Mutations in a minibinder against an actinomycete protein

The target is a predicted transcriptional regulator from Actinomycetes, or possibly one domain of it. Its binding site combines a helical surface bearing threonine, tyrosine, leucine and arginine side chains with adjoining loops and strands.

Target sequence: MAGRTHPRPSGGLENEVVACLAAADGPMTAAQVQAELGDDLAYTTILTTLRRLHEKQALTRVPRGRAYAYQLVGSLSETQAGLTARQMQKLLDAGTDRARVLSQFVGTLDEDSERILRELLARHPGPDQTTPASDAQEQGPQ

Starting binder sequence (90 residues): SMSLPDQLFELFAEEAEQMNAGMSPSDKESIRRIGEVMVEEPDEDREESLEEYVRRTREAFRELRRRGSKAADELQADFERALRQLRAAA

Backbone model:
Amino acid sequence: MAGRTHPRPSGGLENEVVACLAAADGPMTAAQVQAELGDDLAYTTILTTLRRLHEKQALTRVPRGRAYAYQLVGSLSETQAGLTARQMQKLLDAGTDRARVLSQFVGTLDEDSERILRELLARHPGPDQTTPASDAQEQGPQ
Amino acid sequence: SMSLPDQLFELFAEEAEQMNAGMSPSDKESIRRIGEVMVEEPDEDREESLEEYVRRTREAFRELRRRGSKAADELQADFERALRQLRAAA
């Protein structure tokens, strides 16, 4: 059968690989992932995707012969949330007006999402080391 | 901060993806064999220079040709193109 060679959207293949690994009974090699997803994806493309996910700390790997077998570090949902957050950060870093983009994003949040964001920001007052002691007076739930 | 060998592998992988469509099963196996060599750990914890990486990868293409791979020449051309691209960006 003729294979498909059109490029996948960025992140589409990562999500397919993650879903494949989540459904597996244990770690998978690049060859095993290719067998599940179809060989119209080049072996080297599958391998590059697995290595990138491993560098992002979304996967662990163990030696298996001359290759590695990969497995999710966390749950499927935690992994997908982390990949989505990295895409959001890339979009924010690629733009020229970060403040305006963040302002508009916050303006789209529903009430529950806004509350969650506020709670998260209060829990992480910032990476800045200029407010060391103020974290100790936190009383609210986390 | 991706090493030069890792950058070369990713450039080669882009070329190999474009070739993969329409390849025979044995040619796809050649992509697999070269991919496995290109990502092997060279030594315990020692970082491999670009020159060392290129040398052992070229040896892997020679081995593919010795085994009768029909795709070896085309794959090596892709690899050499990726290497030229990497060096031009340096």

Initially, binder helix 1 lies along target Thr44, Thr45, Thr48, Arg51 and Arg52. Helix 2 meets target Asp39, Tyr43 and Leu47, and the loop after it reaches target Arg66. All structures and binding effects described here are computed, not measured. Each step mutates the best design so far, called the reference, and is compared with it. Mutations always refer to the binder.

Step 1. Glu17Phe. Predicted outcome: a large loss of affinity. Binder Glu17, in helix 1, hydrogen-bonds to target Thr45 and the backbone of target Ala42. The variant has no reliably modelled binding mode, possibly because an aromatic ring is too bulky for this polar edge.

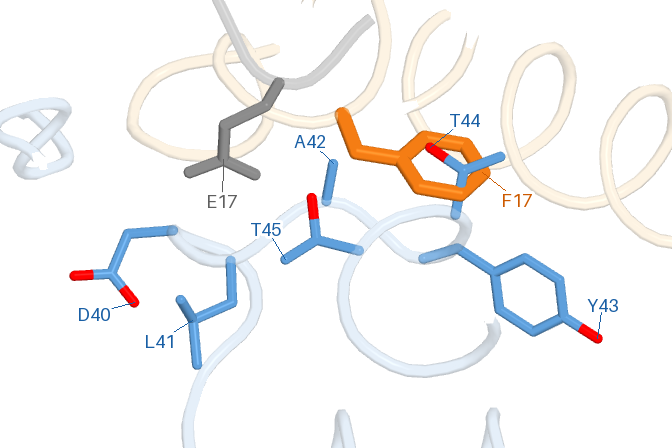
Glu17Phe overlaid on the reference pose near target Ala42 and Thr45, with the old side chain gray, the new one orange and target residues blue. Here and below, any dashes link polar atoms that lie close in one sampled model; the discussion ignores those that don't recur across predictions.

Step 2. With Glu36Asp + Glu41Asp, the binder is predicted to bind more readily. In helix 2, the shorter Asp36 keeps the packing against target Tyr43, adds a hydrogen bond to it and touches target Ala67. In the binder loop, Glu41 only grazes target Arg61 and Tyr68, whereas Asp41 hydrogen-bonds to Tyr68 through its own backbone. These gains appear to outweigh the loss of hydrogen bonds from binder Glu17 and Lys28 to the target backbone, although neither mutation can be credited alone. Both are carried forward.

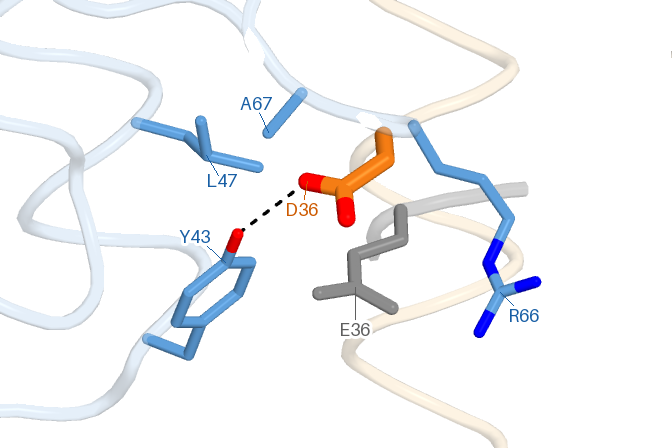
Glu36Asp with target Tyr43, Leu47, Arg66 and Ala67.

Step 3. In short, Arg32Met is expected to bind much worse. Binder Arg32, in helix 2, rests against target Tyr43, and the variant cannot be placed with confidence. Methionine is also long and flexible, so the charged, hydrogen-bonding tip of arginine may be what is missed.

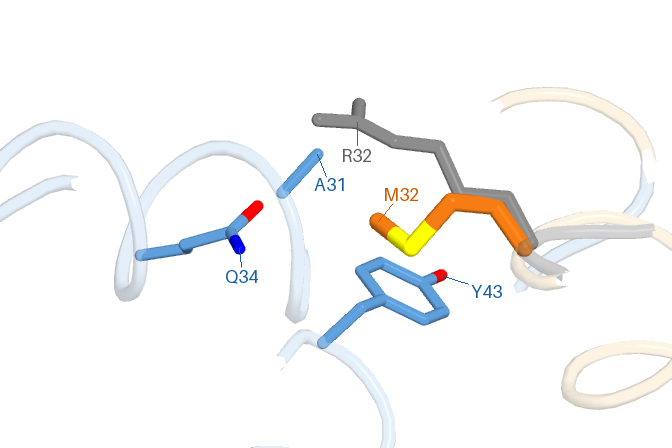
Arg32Met overlaid on the reference pose near target Gln34 and Tyr43.

Step 4. The Ala13Asn variant should, by prediction, bind far less tightly than the reference. Binder Ala13, in helix 1, sits against target Thr44. Asparagine adds hydrogen bonds to target Thr44 and Thr45, but the binder shifts, and its Asp6 and Phe9 stop packing against target Arg51. The larger side chain seems to gain local contacts at the expense of the overall fit.

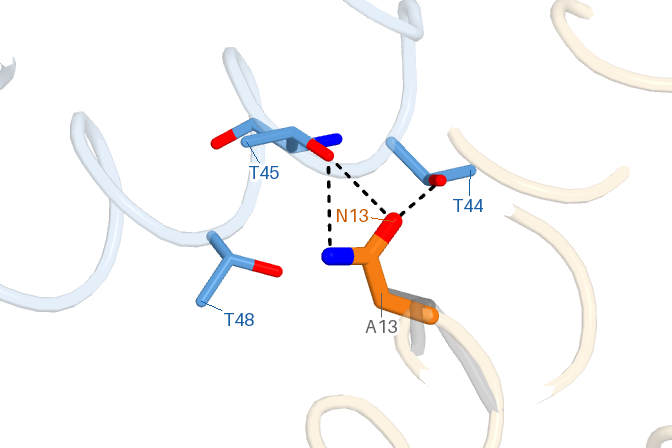
Ala13Asn near target Thr44, Thr45 and Thr48, with the reference binder overlaid on the new pose.

Step 5. Of the reference and the Glu10Gln variant, the better predicted binder is the reference, by a wide margin. Binder Glu10, in helix 1, lies against target Thr48 and forms a salt bridge with target Arg52. No dependable complex emerges with glutamine, which has a similar shape but no charge, suggesting that the ion pair matters.

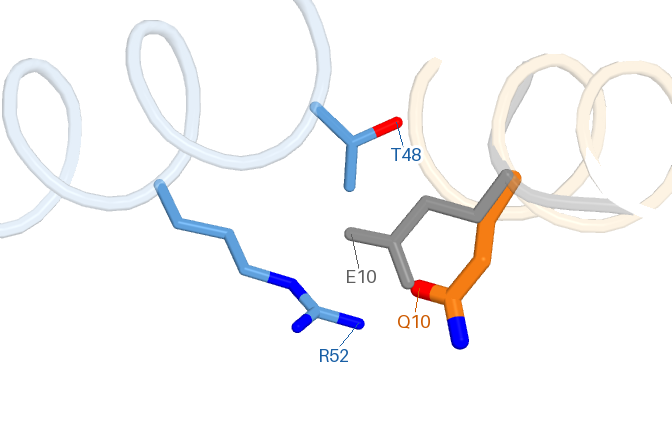
Glu10Gln overlaid on the reference pose near target Thr48 and Arg52.

Step 6. Put simply, Pro5Ile + Ile31Trp makes the modelled binder hold on far less tightly. Binder Pro5, in helix 1, has no consistent target contact, and Ile31, in helix 2, just brushes target Thr44. The variant's placement is uncertain. Crowding by tryptophan is plausible, but an effect of replacing the proline cannot be excluded.

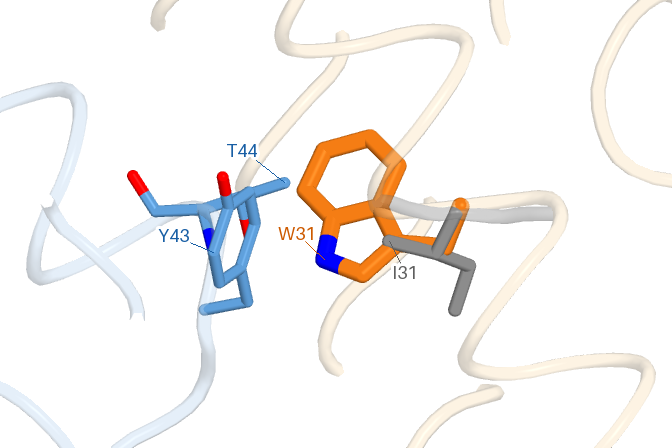
Ile31Trp overlaid on the reference pose near target Tyr43 and Thr44.

Step 7. Ile31Leu. Predicted outcome: a gain of affinity. Leucine packs against target Thr44, which isoleucine hardly reaches. Binder Phe9 also regains contact with that threonine, and binder Lys28 forms a salt bridge with target Asp39. Moving the branch one carbon outward probably improves the fit without adding volume. This variant becomes the reference.

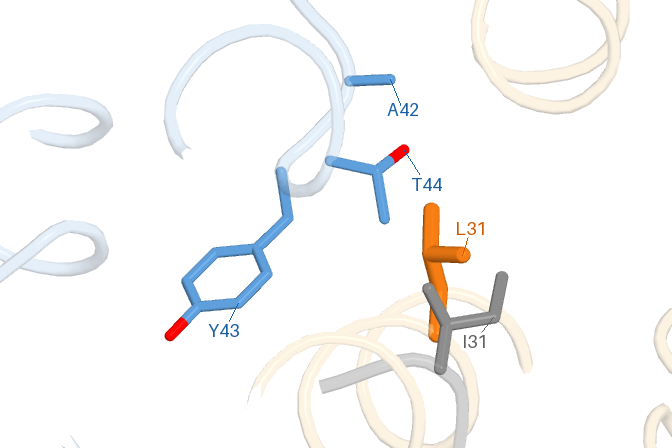
Ile31Leu with target Ala42, Tyr43 and Thr44.

Step 8. Carrying Met2Phe + Leu31Phe, the binder is computed to bind much less readily. Binder Met2, near the N terminus, only skims target Arg51, while Leu31 packs against target Thr44. The variant yields no trustworthy pose. As in step 6, an aromatic ring may be too large for position 31, but the accompanying mutation again prevents attribution.

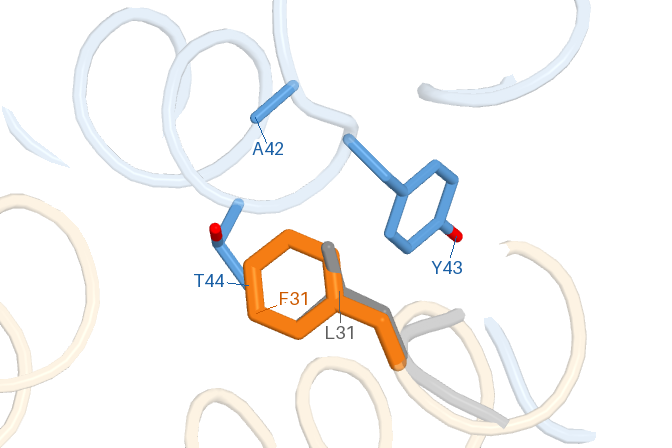
Leu31Phe overlaid on the reference pose near target Ala42, Tyr43 and Thr44.

Step 9. For Asp6Gly + Ala13Leu, the prediction in brief is much worse binding. In the reference, binder Asp6 pairs with target Arg51 and binder Ala13 abuts target Thr44; the variant's contacts cannot be assigned. Glycine removes a charge and may loosen helix 1, while leucine may overfill the alanine's space. Either or both could be responsible.

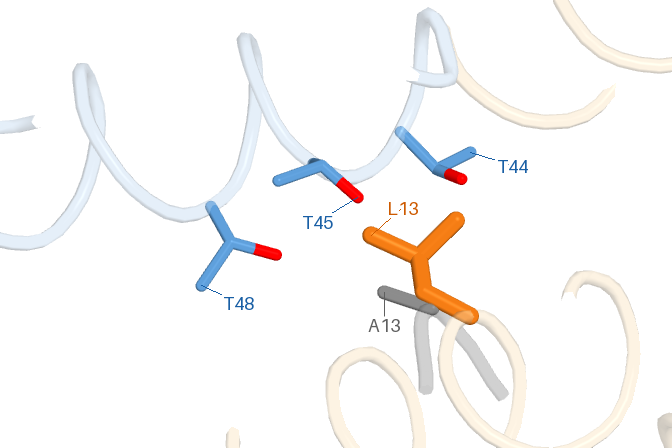
Ala13Leu overlaid on the reference pose near target Thr44, Thr45 and Thr48.

Step 10. The Glu40Met variant is expected to bind more tightly than the reference. In the binder loop, Glu40 now makes only marginal contact with target Arg66 and Tyr68, whereas methionine settles against both and the intervening Ala67. Elsewhere, binder Phe12 meets target Thr44, and binder Lys28 regains packing and a hydrogen bond with target Asp39. A flexible nonpolar chain apparently suits the patch beside Tyr68 better than a loosely engaged carboxylate. Met40 is retained.

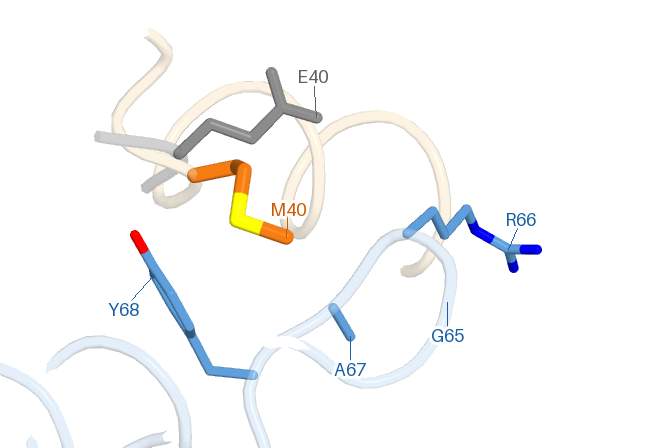
Glu40Met with target Arg66, Ala67 and Tyr68.

Step 11. Between the reference and the Asp6Gln variant, neither is predicted to bind appreciably better. Glutamine still packs against target Arg51 but gives up the salt bridge, and binder Glu10 stops packing on that arginine. The mutation also removes a negative charge close to target Glu55, so the effects may cancel. The reference keeps Asp6.

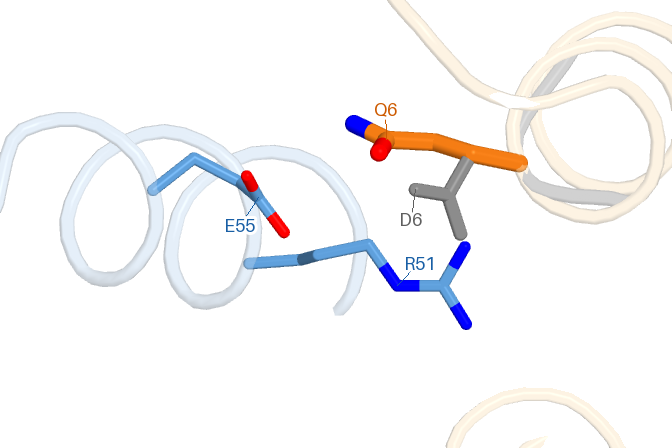
Asp6Gln with target Arg51 and Glu55.

Step 12. Simply stated, Arg32Leu greatly weakens predicted binding. In this reference, binder Arg32 hydrogen-bonds to target Gln34 as well as lying against target Tyr43. Leucine cannot make that bond, and no convincing complex is obtained. Together with step 3, this suggests that nonpolar packing alone is insufficient here.

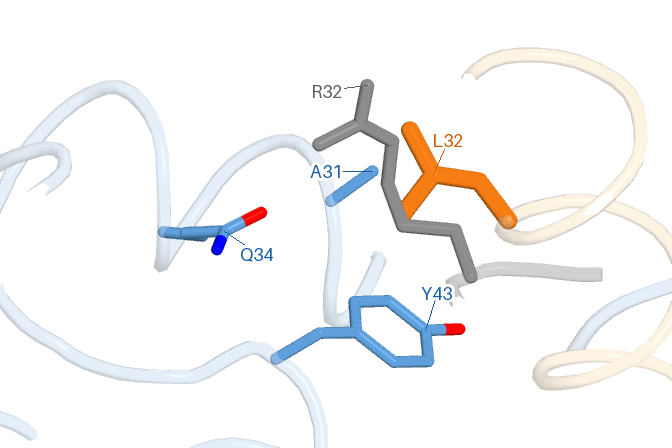
Arg32Leu with target Ala31, Gln34 and Tyr43.

Step 13. Glu17Ser. Predicted outcome: essentially no change in affinity. Binder Glu17 by now has only glancing contact with target Ala42 and Thr45, as does serine, so there is presumably little to lose. Binder Phe12 leaves target Thr44 without evident cost. The mutation is not kept.

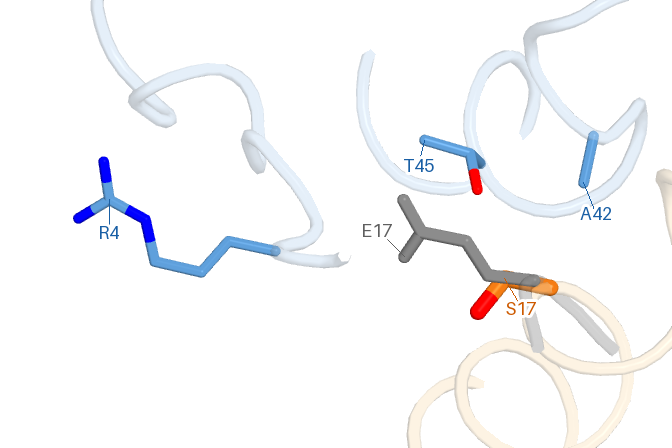
Glu17Ser with target Arg4, Ala42 and Thr45.

Step 14. With Phe9Thr, the binder is predicted to engage the target far less readily. The ring of binder Phe9, in helix 1, spans target Thr44, Leu47 and Thr48. The variant finds no well-defined position, probably because threonine is too small to cover this surface and is also less favorable in a helix.

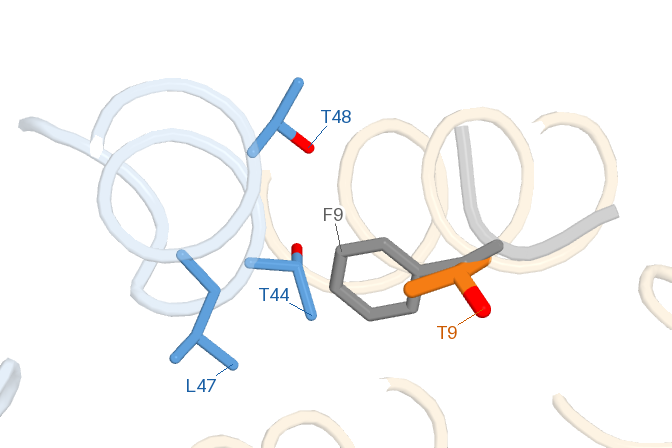
Phe9Thr overlaid on the reference pose near target Thr44, Leu47 and Thr48.

Step 15. In brief, Glu17Arg + Ala21Leu gives much worse computed binding. In helix 1, Glu17 scarcely meets target Ala42 and Thr45, and Ala21 has no stable target contact. These contacts do not explain the result, and the variant's pose is unreliable. Added bulk or the reversed charge might contribute.

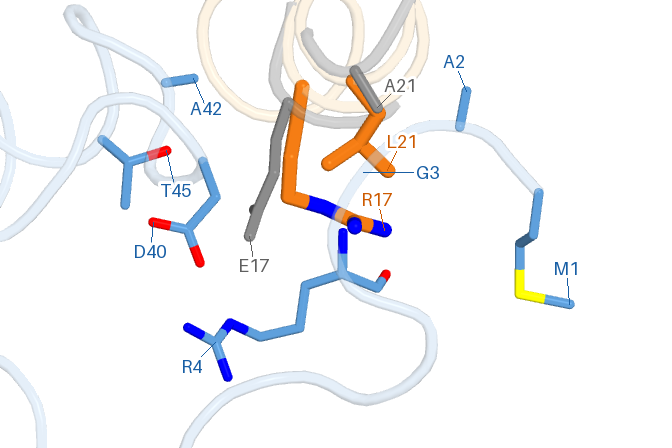
Glu17Arg + Ala21Leu overlaid on the reference pose near target Arg4, Asp40, Ala42 and Thr45.

Step 16. The Asp41Ala variant is expected to bind about as well as the reference. The hydrogen bond to target Tyr68 comes from the binder backbone and survives, which probably explains the tolerance. Nearby, binder Met40 trades target Arg66 for Pro63, and binder Glu44 packs against target Tyr68. The reference is unchanged.

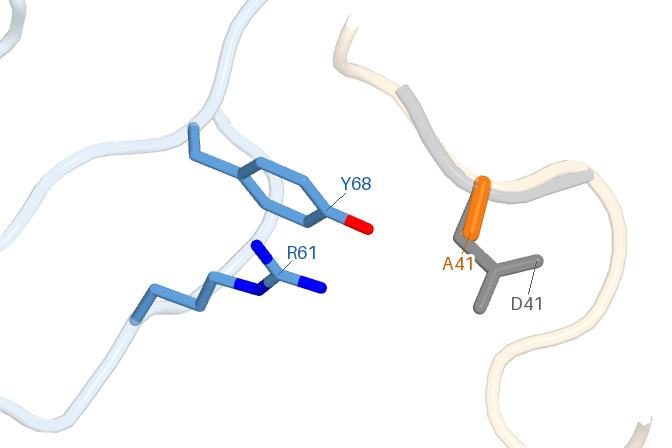
Asp41Ala with target Arg61 and Tyr68.

The best design overall is that of step 10, which carries Ile31Leu + Glu36Asp + Glu40Met + Glu41Asp. Its interface is modelled with confidence, and it is predicted to bind far better than the starting design.

Final binder sequence: SMSLPDQLFELFAEEAEQMNAGMSPSDKESLRRIGDVMVMDPDEDREESLEEYVRRTREAFRELRRRGSKAADELQADFERALRQLRAAA

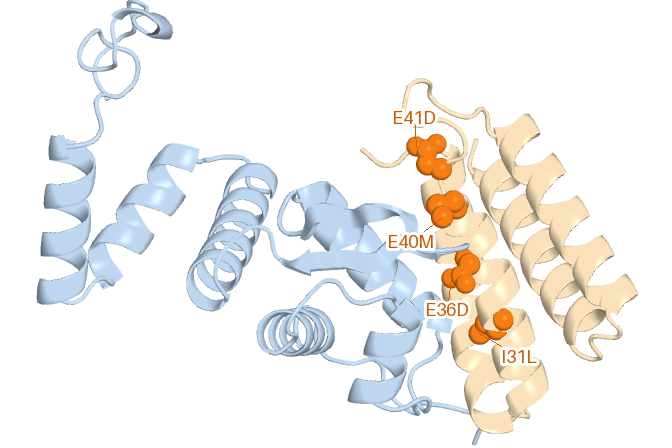
The final complex, with the target pale blue, the binder pale orange and side chains that differ from the start shown as orange spheres.

The predictions favor a close nonpolar fit around target Thr44, supplied by an aromatic ring at binder position 9, a small alanine at 13 and leucine at 31. Around this core they favor an acid at 10 facing target Arg51 and Arg52, and arginine at 32 against target Gln34 and Tyr43. Aspartate at 36, tested only together with Asp41, engages target Tyr43 and Arg66. In the binder loop, methionine at 40 is preferred to glutamate, while position 41 bonds to target Tyr68 through its backbone and accepts aspartate or alanine. Binder Asn20 and Lys28 contact the target loop at Asp39 but are untested.

Glutamine at binder position 6 and serine at 17 appear tolerated. The predictions disfavor shrinking Phe9, neutralizing Glu10, making position 32 nonpolar, placing phenylalanine at 17, and enlarging Ala13, even when that adds hydrogen bonds. Aromatic residues at 31 and arginine at 17 are also suspect, although that evidence comes only from paired mutations.